# Tuning an antibody against a bacterial DUF1330 domain-containing protein

Target sequence: MSVLNFSYAIIKDMDQFQQYVQAAAALMEEAGVEVIARGKFSQTKQGDELMPHIAAVFRYKDLQSLEDFYTSEAYKKIIPLRDAACEMTIQIYDE

Starting antibody Fv: VH: QITLKESGPTLVKPTQTLTLTCTVSGFSVKHSIMHWIRQPPGKALEWLGVIWQDGSKDYNAAFMSRLTITKDNSKNQVVLTMNNMDPVDTATYYCARFLILMGALAYWGQGTLVTVSS VL: DIQMTQSPSSLSASVGDRVTITCKASQDISDRLAWYQQKPGKAPKLLIYDADLKLTGVPDRFSGSGYGTDFTFTISSLQPEDIATYFCQQTYELPWTFGQGTKLEIK

Modelled complex:
């Protein structure tokens, strides 16, 4: 069934991060990825303090669709940009 | 390189129907969210409507009785049709691409001025 | 519909000045606000989205801030090439609405 992708980016270079976001947004639209939410870290209410980061939540039709996206040639081409721009955590949840 | 370009008549007479075509390159309209916005001379931008990836549409209520937005995925085009033009509809018309992940109109065409007069 | 009230409607300043433009939304729009630059005879160009996130290539002197109903766009040190009209837009809900614009001129 559908899966949720929680992504958290600790920014290293904001200018490169914005380049990554524009490219990734276009690829996600072409792949039919649903953007559920996006937000900026504000504060920790309870639990361990986190470094400031930018977060987003995506929904994929199924796990295969998520794997196809992240292993696509188009996405692979922007991985060097992503890694220069931020420390990205990509988490997968069953829905 | 992403480009958007509006084309169509620059002069129409009152009561005529305006048809404008937005031709894009560097991305596919099939998977994109495309908007039409206009700007009357010296005035604020006015949102006209959107065509979603699946072809569904939303229109500004002020214009919805006269307005149709369609797309042709094979030609990579989005088309604006506005009936019963009036001199108050004189404006520069823009197509623009919305990126959901950014929540903004990230790419705009250069616009085309449409004058409605006798 | 959400009204966007932008001020001032025009502004004249000297090179090197700090310029501040404000937008007020008629309801809480969270951080869902974009800023555009429009040079004479050109299309709007997106500078800032989600109130404070700058696009690549936007100079450091430009910044945005705000949350809820009150938003600010700042040019920290005005340059000659910044002559333009600046617009805010709420990106919270359709129909999208824009501020009336601020025409910025150099003295």
């Amino acid at each position: 069934m559908s899966v949720l992708n929680f992504s958290y980016a600790i920014i290293k270079d904001m200018d490169q991060f914005q380049q990554y976001v524009q490219a990734a947004a276009a690829l996600m639209e072409e792949a039919g990825v649903e953007v559920i939410a996006r937000g900026k870290f504000s504060q920790t209410k309870q639990g361990d303090e986190l470094m400031p980061h930018i977060a987003a939540v995506f929904r994929y039709k199924d796990l295969q669709s998520l794997e196809d996206f992240y292993t696509s040639e188009a996405y692979k081409k922007i991985i060097p940009l992503r890694d220069a721009a931020c420390e990205m955590t990509i988490q997968i949840y069953d829905e | 390189q992403i480009t958007l370009k509006e084309s169509g008549p620059t002069l129409v007479k009152p009561t005529q129907t305006l048809t404008l075509t937005c031709t894009v390159s560097g991305f596919s309209v099939k998977h994109s969210i495309m908007h039409w916005i206009r700007q009357p001379p010296g005035k604020a931008l006015e949102w006209l409507g959107v065509i979603w990836q699946d072809g569904s549409k939303d229109y500004n209520a002020a214009f919805m009785s006269r307005l149709t937005i369609t797309k042709d995925n094979s030609k990579n085009q989005v088309v604006l049709t506005m009936n019963n033009m009036d001199p108050v509809d004189t404006a520069t018309y823009y197509c623009a691409r919305f990126l959901i992940l950014m929540g903004a109109l990230a790419y705009w065409g250069q616009g085309t001025l449409v004058t409605v007069s006798s | 519909d959400i009204q966007m009230t932008q001020s001032p409607s025009s502004l004249s300043a000297s090179v090197g000045d700090r310029v501040t433009i404000t937008c007020k939304a008629s309801q809480d729009i969270s951080d869902r606000l974009a800023w555009y630059q429009q040079k004479p005879g050109k299309a709007p160009k997106l500078l800032i989205y989600d109130a404070d996130l700058k696009l690549t290539g936007v100079p450091d002197r430009f910044s945005g801030s705000g949350y809820g109903t009150d938003f600010t766009f700042t040019i920290s040190s005005l340059q000659p090439e910044d002559i333009a009209t600046y617009f805010c837009q709420q990106t919270y809900e359709l129909p999208w609405t824009f501020g009336q614009g601020t025409k910025l001129e150099i003295k």

The site combines a helical surface, including target D15, Q18, Q19, V21, Q22, A25 and E29, with strand residues V35, R38, K40 and F58. Antibody residues carry HC or LC for heavy or light chain and are numbered sequentially along each chain; unprefixed residues belong to the target.

Every structure and binding outcome here is computed, and none is measured. Each step mutates the working design, the best one so far.

## CDR-H2 and the light-chain edge

HC S56, in CDR-H2, has no lasting contact with the target. How does HC S56D affect predicted binding strength?

It decreases sharply, and the mutation is dropped. The antibody can no longer be placed reliably on the target, a result the contacts do not explain.

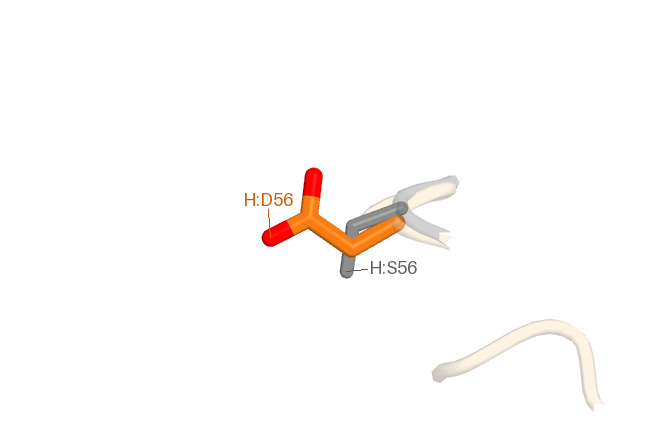
HC S56D is overlaid on the earlier pose, old side chain gray and new orange, with no target residue (blue in close-ups) near enough to draw. Here and below, any dashes link polar atoms that lie close in one sampled model; only those that persist from model to model count as bonds in the text.

LC Y49 packs against Q18 and hydrogen-bonds to it, while LC T56 hydrogen-bonds to D15 and Q19. Is LC Y49F with LC T56E predicted to improve on the working design?

No, it is a predicted setback and is discarded. LC F49 loses Q18, and LC E56 only rests against Q19. Despite a new backbone hydrogen bond between LC K54 and Q18, removing both hydroxyls and putting an acid near D15 is probably costly.

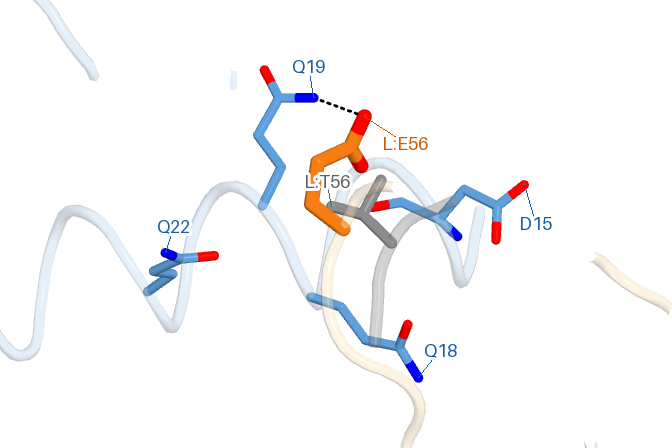
LC T56E is shown with target D15, Q18, Q19 and Q22.

## CDR-H3 and the CDR-L2 acids

HC L101 lies against V21, A25 and F58, and HC M102 against Q22. HC A106 makes no stable contact, and LC D52 forms a salt bridge with K40. What is expected from combining HC L101I, HC M102E, HC A106T and LC D52Q?

Binding is likely much impaired, so the working design stands. No dependable complex emerges. Reshaped hydrophobic packing and a lost charge pair could both contribute, but the mutations cannot be judged separately.

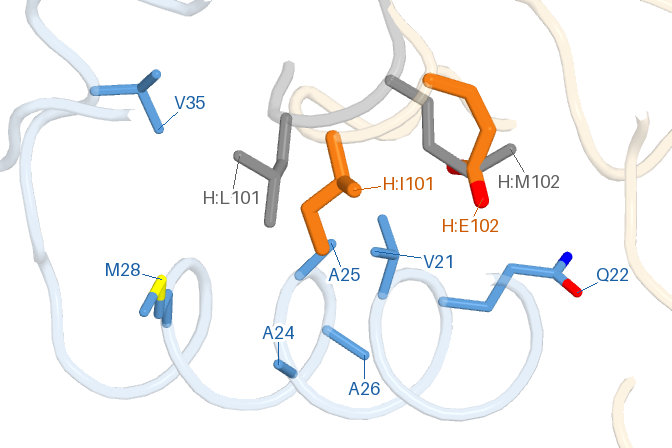
HC L101I and HC M102E are overlaid on the earlier pose near target V21, Q22 and A25.

LC D50 pairs with the charge of R38 and has a backbone hydrogen bond with K40; LC K54 grazes Q18. Is LC D50E with LC K54A beneficial, detrimental or neutral?

The prediction is strongly detrimental, and neither is kept. The binding pose becomes uncertain. Glutamate retains the charge, but its extra length may misalign the salt bridge; losing the lysine may also matter.

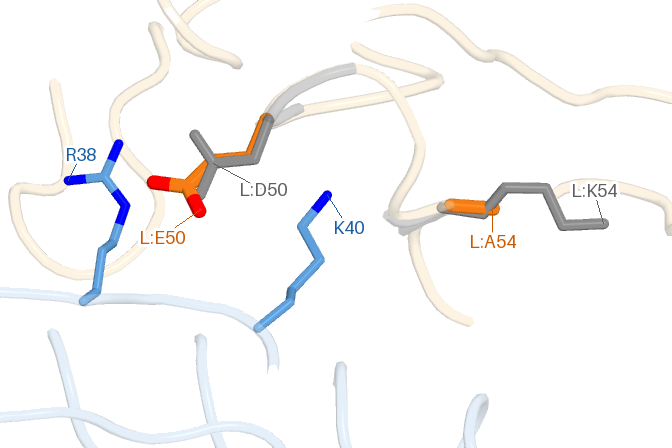
LC D50E and LC K54A are overlaid on the earlier pose with target R38 and K40.

HC L99 touches A25, beside the hydrophobic patch under HC L101. True or false: HC L99T with HC L101I strengthens predicted binding?

False; predicted binding gets far weaker, and the pair is set aside. No convincing pose remains. Both replacements branch close to the backbone, which may distort the loop or spoil its fit against the helix.

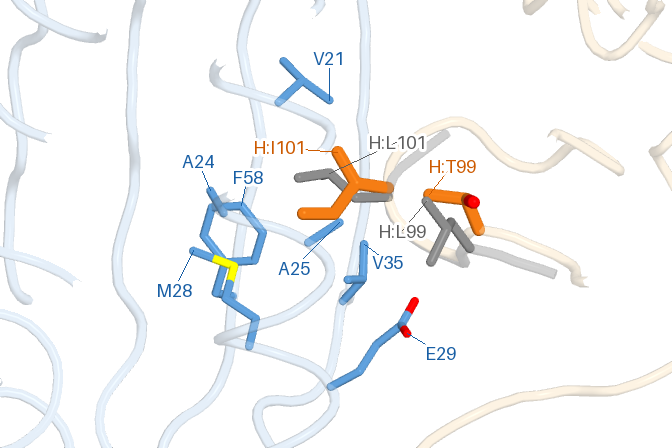
HC L99T and HC L101I are shown with target V21, A25, V35 and F58.

## Along the target's helical face

HC F98 only brushes E29, as LC K54 does Q18. What do HC F98I and LC K54R together do to predicted binding strength?

It increases, and both join the working design. HC I98 still skims E29, and LC R54 lightly meets D15 and Q18. New packing appears between HC H31 and E29 and between HC I100 and M28, suggesting an indirect benefit that cannot be assigned to either mutation.

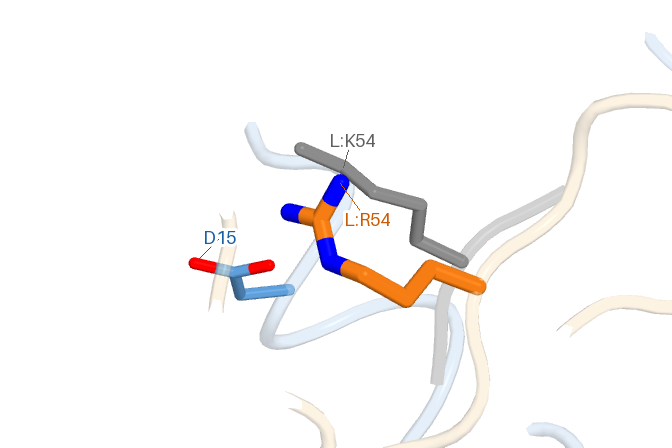
LC K54R is shown beside target D15.

HC L99 now rests on both Q22 and A25. Would HC L99K be a predicted improvement?

No, it is predicted to be far worse, so leucine stays. The variant has no trustworthy pose, perhaps because a charged tip is hard to accommodate where leucine covers the small, nonpolar A25.

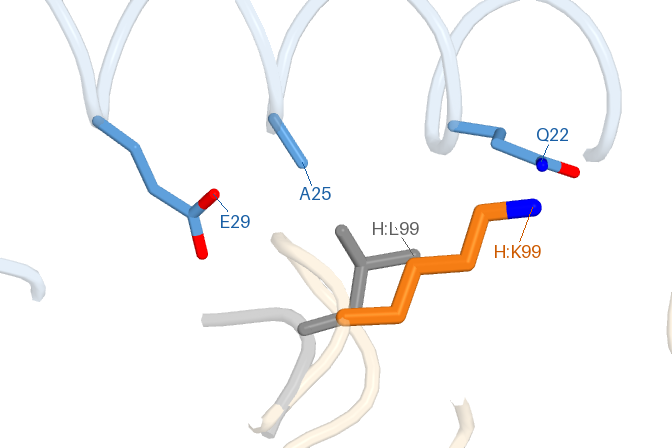
HC L99K is overlaid on the earlier pose near target Q22, A25 and E29.

HC A106 has no consistent target contact. What binding outcome is expected for HC A106V?

Binding is likely improved, and valine is carried forward. It just reaches Q22. HC M102 gains packing on Q22 and HC L101 a backbone hydrogen bond with R38, though some packing elsewhere is lost. The larger side chain may help brace CDR-H3.

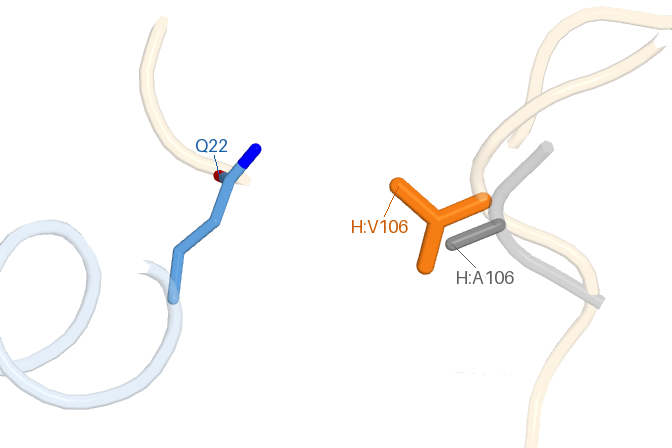
HC A106V is shown beside target Q22.

HC L101 sits against V21, A25, V35 and F58. Which label fits HC L101M: beneficial, detrimental or neutral?

Detrimental, by prediction, so leucine remains. Methionine preserves the backbone bond with R38 and most of the packing, but loses V35. Its flexible, unbranched chain probably fills this patch less snugly.

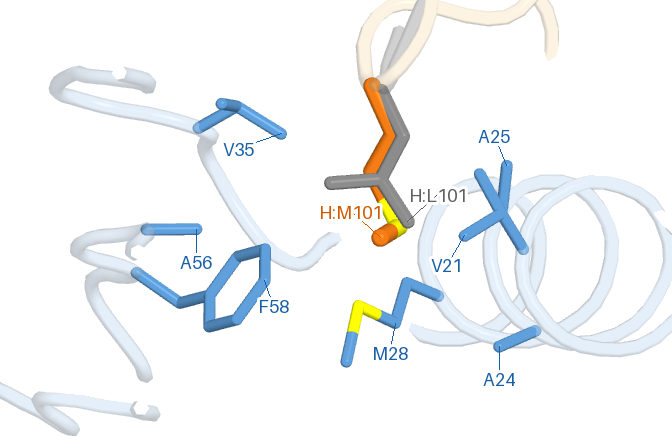
HC L101M is shown among target V21, A25, V35 and F58.

In the current working design, LC T56 lies against Q18 and Q19 without its initial hydrogen bonds. True or false: LC T56Y strengthens predicted binding?

True, predicted binding improves, and tyrosine is adopted. It touches the same glutamines. A broad ring may cover them better, although the contacts alone do not explain the gain.

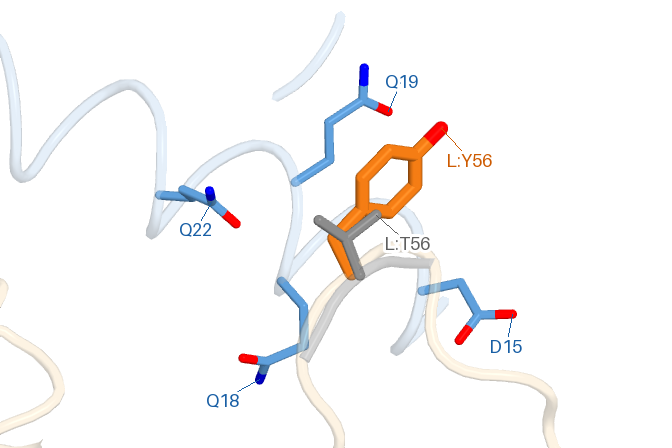
LC T56Y is shown with target D15, Q18, Q19 and Q22.

HC M102 packs against V21 and Q22, and LC R54 now forms a salt bridge with D15. How does predicted binding strength respond to HC M102T with LC R54K?

It decreases, and neither mutation is retained. HC T102 keeps a backbone hydrogen bond with R38 but loses the packing, while LC K54 merely grazes Q18. Shorter reach at either position could be responsible.

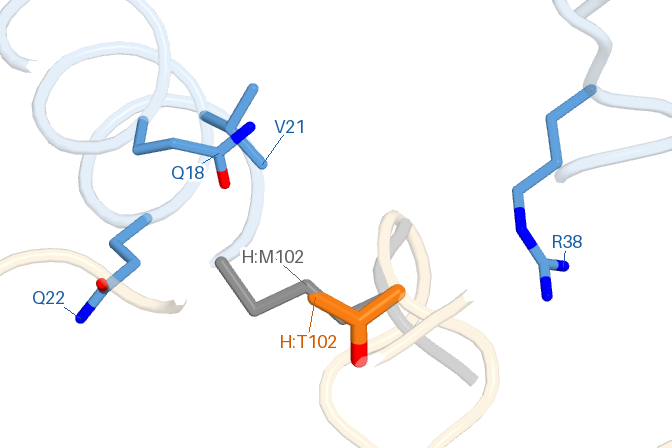
HC M102T is shown with target Q18, V21, Q22 and R38.

## The surrounding loops

HC S32 skims E29, LC Y56 covers Q18 and Q19, and LC L94 and LC W96 in CDR-L3 have no persistent target contact. Is the combination of HC S32A, LC Y56T, LC L94Y and LC W96F a predicted improvement?

Yes, predicted binding improves, and all four enter the working design. LC T56 hydrogen-bonds to D15 while touching both glutamines. HC A32 still skims E29, and CDR-L3's new residues make no steady contact. Backbone hydrogen bonds form between LC G57 and D15 and between HC I100 and R38, while LC R54 loses its salt bridge. The added bonds may explain the gain, but this step does not show that threonine alone beats tyrosine.

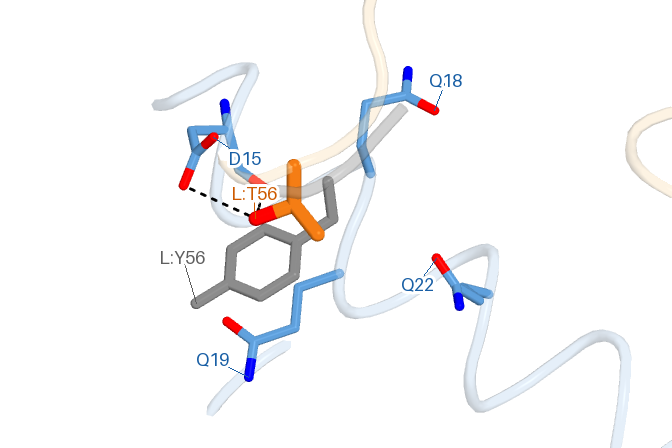
LC Y56T is shown with target D15, Q18, Q19 and Q22.

## CDR-H3 around target E29 and V35

HC I100 packs against V35 and makes backbone hydrogen bonds with E29 and R38. LC L55 lightly touches D15, Q18 and Q22. What is expected of HC I100L with LC L55V?

Binding is likely comparable, and the working design is unchanged. Both replacements keep their predecessors' contacts, although some others slip, including the bond between HC L101 and R38. Backbone bonds and glancing contacts plausibly tolerate such similar side chains.

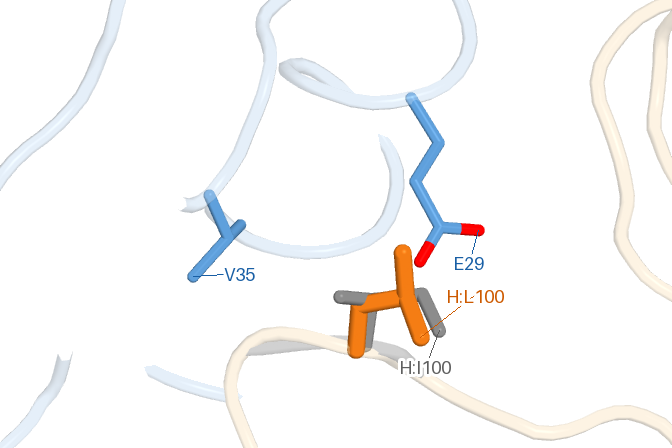
HC I100L is shown with target E29 and V35.

HC R97 forms a salt bridge with E29. Is HC R97M beneficial, detrimental or neutral?

It is predicted to be severely detrimental and is rejected. No reliable pose is found. Methionine offers length without charge, so the missing salt bridge is the likely cause.

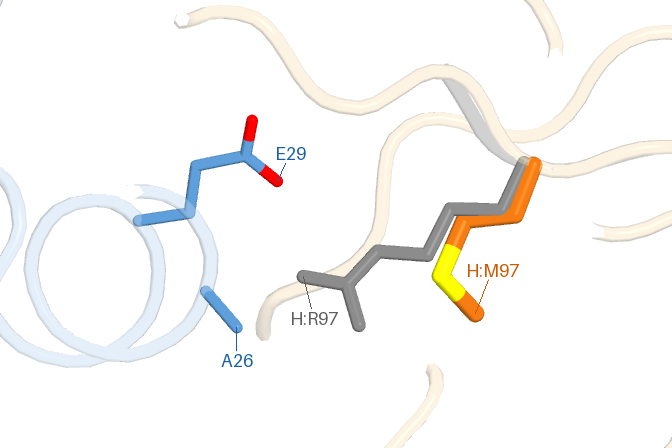
HC R97M is overlaid on the earlier pose near target A26 and E29.

HC R97G replaces the same partner of E29 with glycine. True or false: this strengthens predicted binding?

False; predicted binding gets much weaker, and arginine stays. The pose is again uncertain. Glycine may loosen the loop, but both replacements remove the positive charge, pointing to a shared cause.

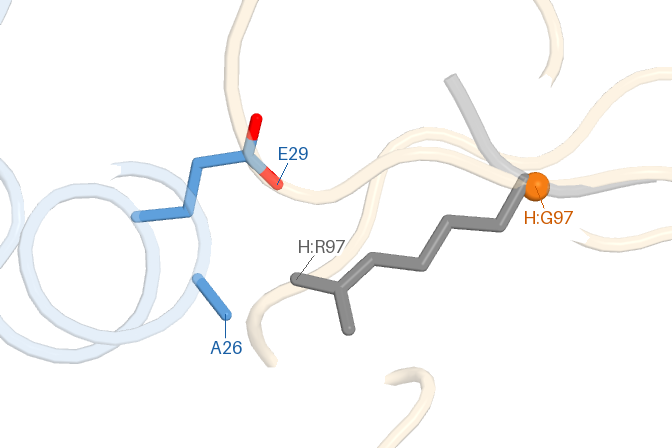
HC R97G is overlaid on the earlier pose near target A26 and E29.

HC L101 still nestles among V21, A25, V35 and F58. What does HC L101E do to predicted binding strength?

It falls steeply, and the mutation is dropped. No credible complex is obtained, probably because burying a carboxylate among nonpolar side chains strips away its water without supplying a partner.

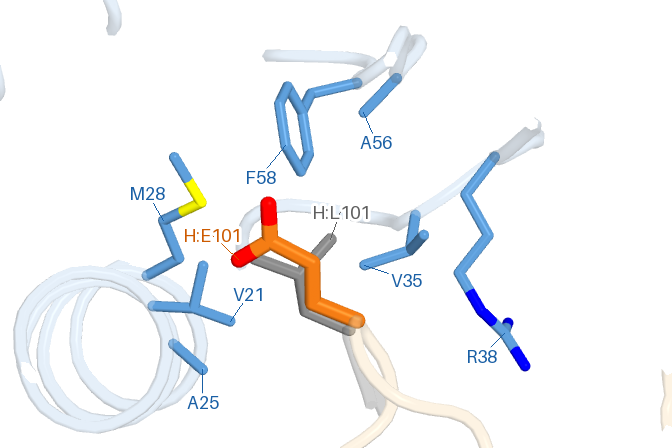
HC L101E is shown among target V21, A25, V35, R38 and F58.

## The whole interface

The best design overall carries HC S32A, HC F98I, HC A106V, LC K54R, LC L94Y and LC W96F, with LC T56 restored. Its interface is confidently modelled, and it is predicted to bind far better than the starting antibody.

Final sequence: VH: QITLKESGPTLVKPTQTLTLTCTVSGFSVKHAIMHWIRQPPGKALEWLGVIWQDGSKDYNAAFMSRLTITKDNSKNQVVLTMNNMDPVDTATYYCARILILMGALVYWGQGTLVTVSS VL: DIQMTQSPSSLSASVGDRVTITCKASQDISDRLAWYQQKPGKAPKLLIYDADLRLTGVPDRFSGSGYGTDFTFTISSLQPEDIATYFCQQTYEYPFTFGQGTKLEIK

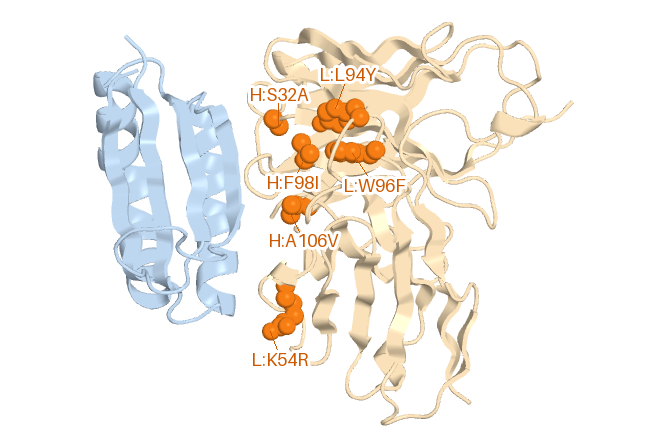
The final complex shows the target in pale blue and the antibody in pale orange, with side chains that differ from the start as orange spheres.

The predictions favor a hydrophobic CDR-H3 bordered by matched charges. Leucine at HC 101 suits the V21, A25, V35 and F58 patch, supported by HC L99, HC M102 and HC V106 along the helix. HC 100 appears to accept isoleucine or leucine.

Around that center, the favored design pairs HC R97 with E29, LC D50 with R38, and LC D31 and LC D52 with K40, though only HC R97 is tested alone. LC Y49 hydrogen-bonds to Q18, and threonine or tyrosine at LC 56 covers Q18 and Q19.

The predictions argue against lysine at HC 99, glutamate or methionine at HC 101, removing the charge at HC 97 and, for unclear reasons, aspartate at HC 56. Combined mutations also suggest, less firmly, avoiding isoleucine at HC 101, threonine at HC 99 or HC 102, and glutamate at LC 50 or LC 56.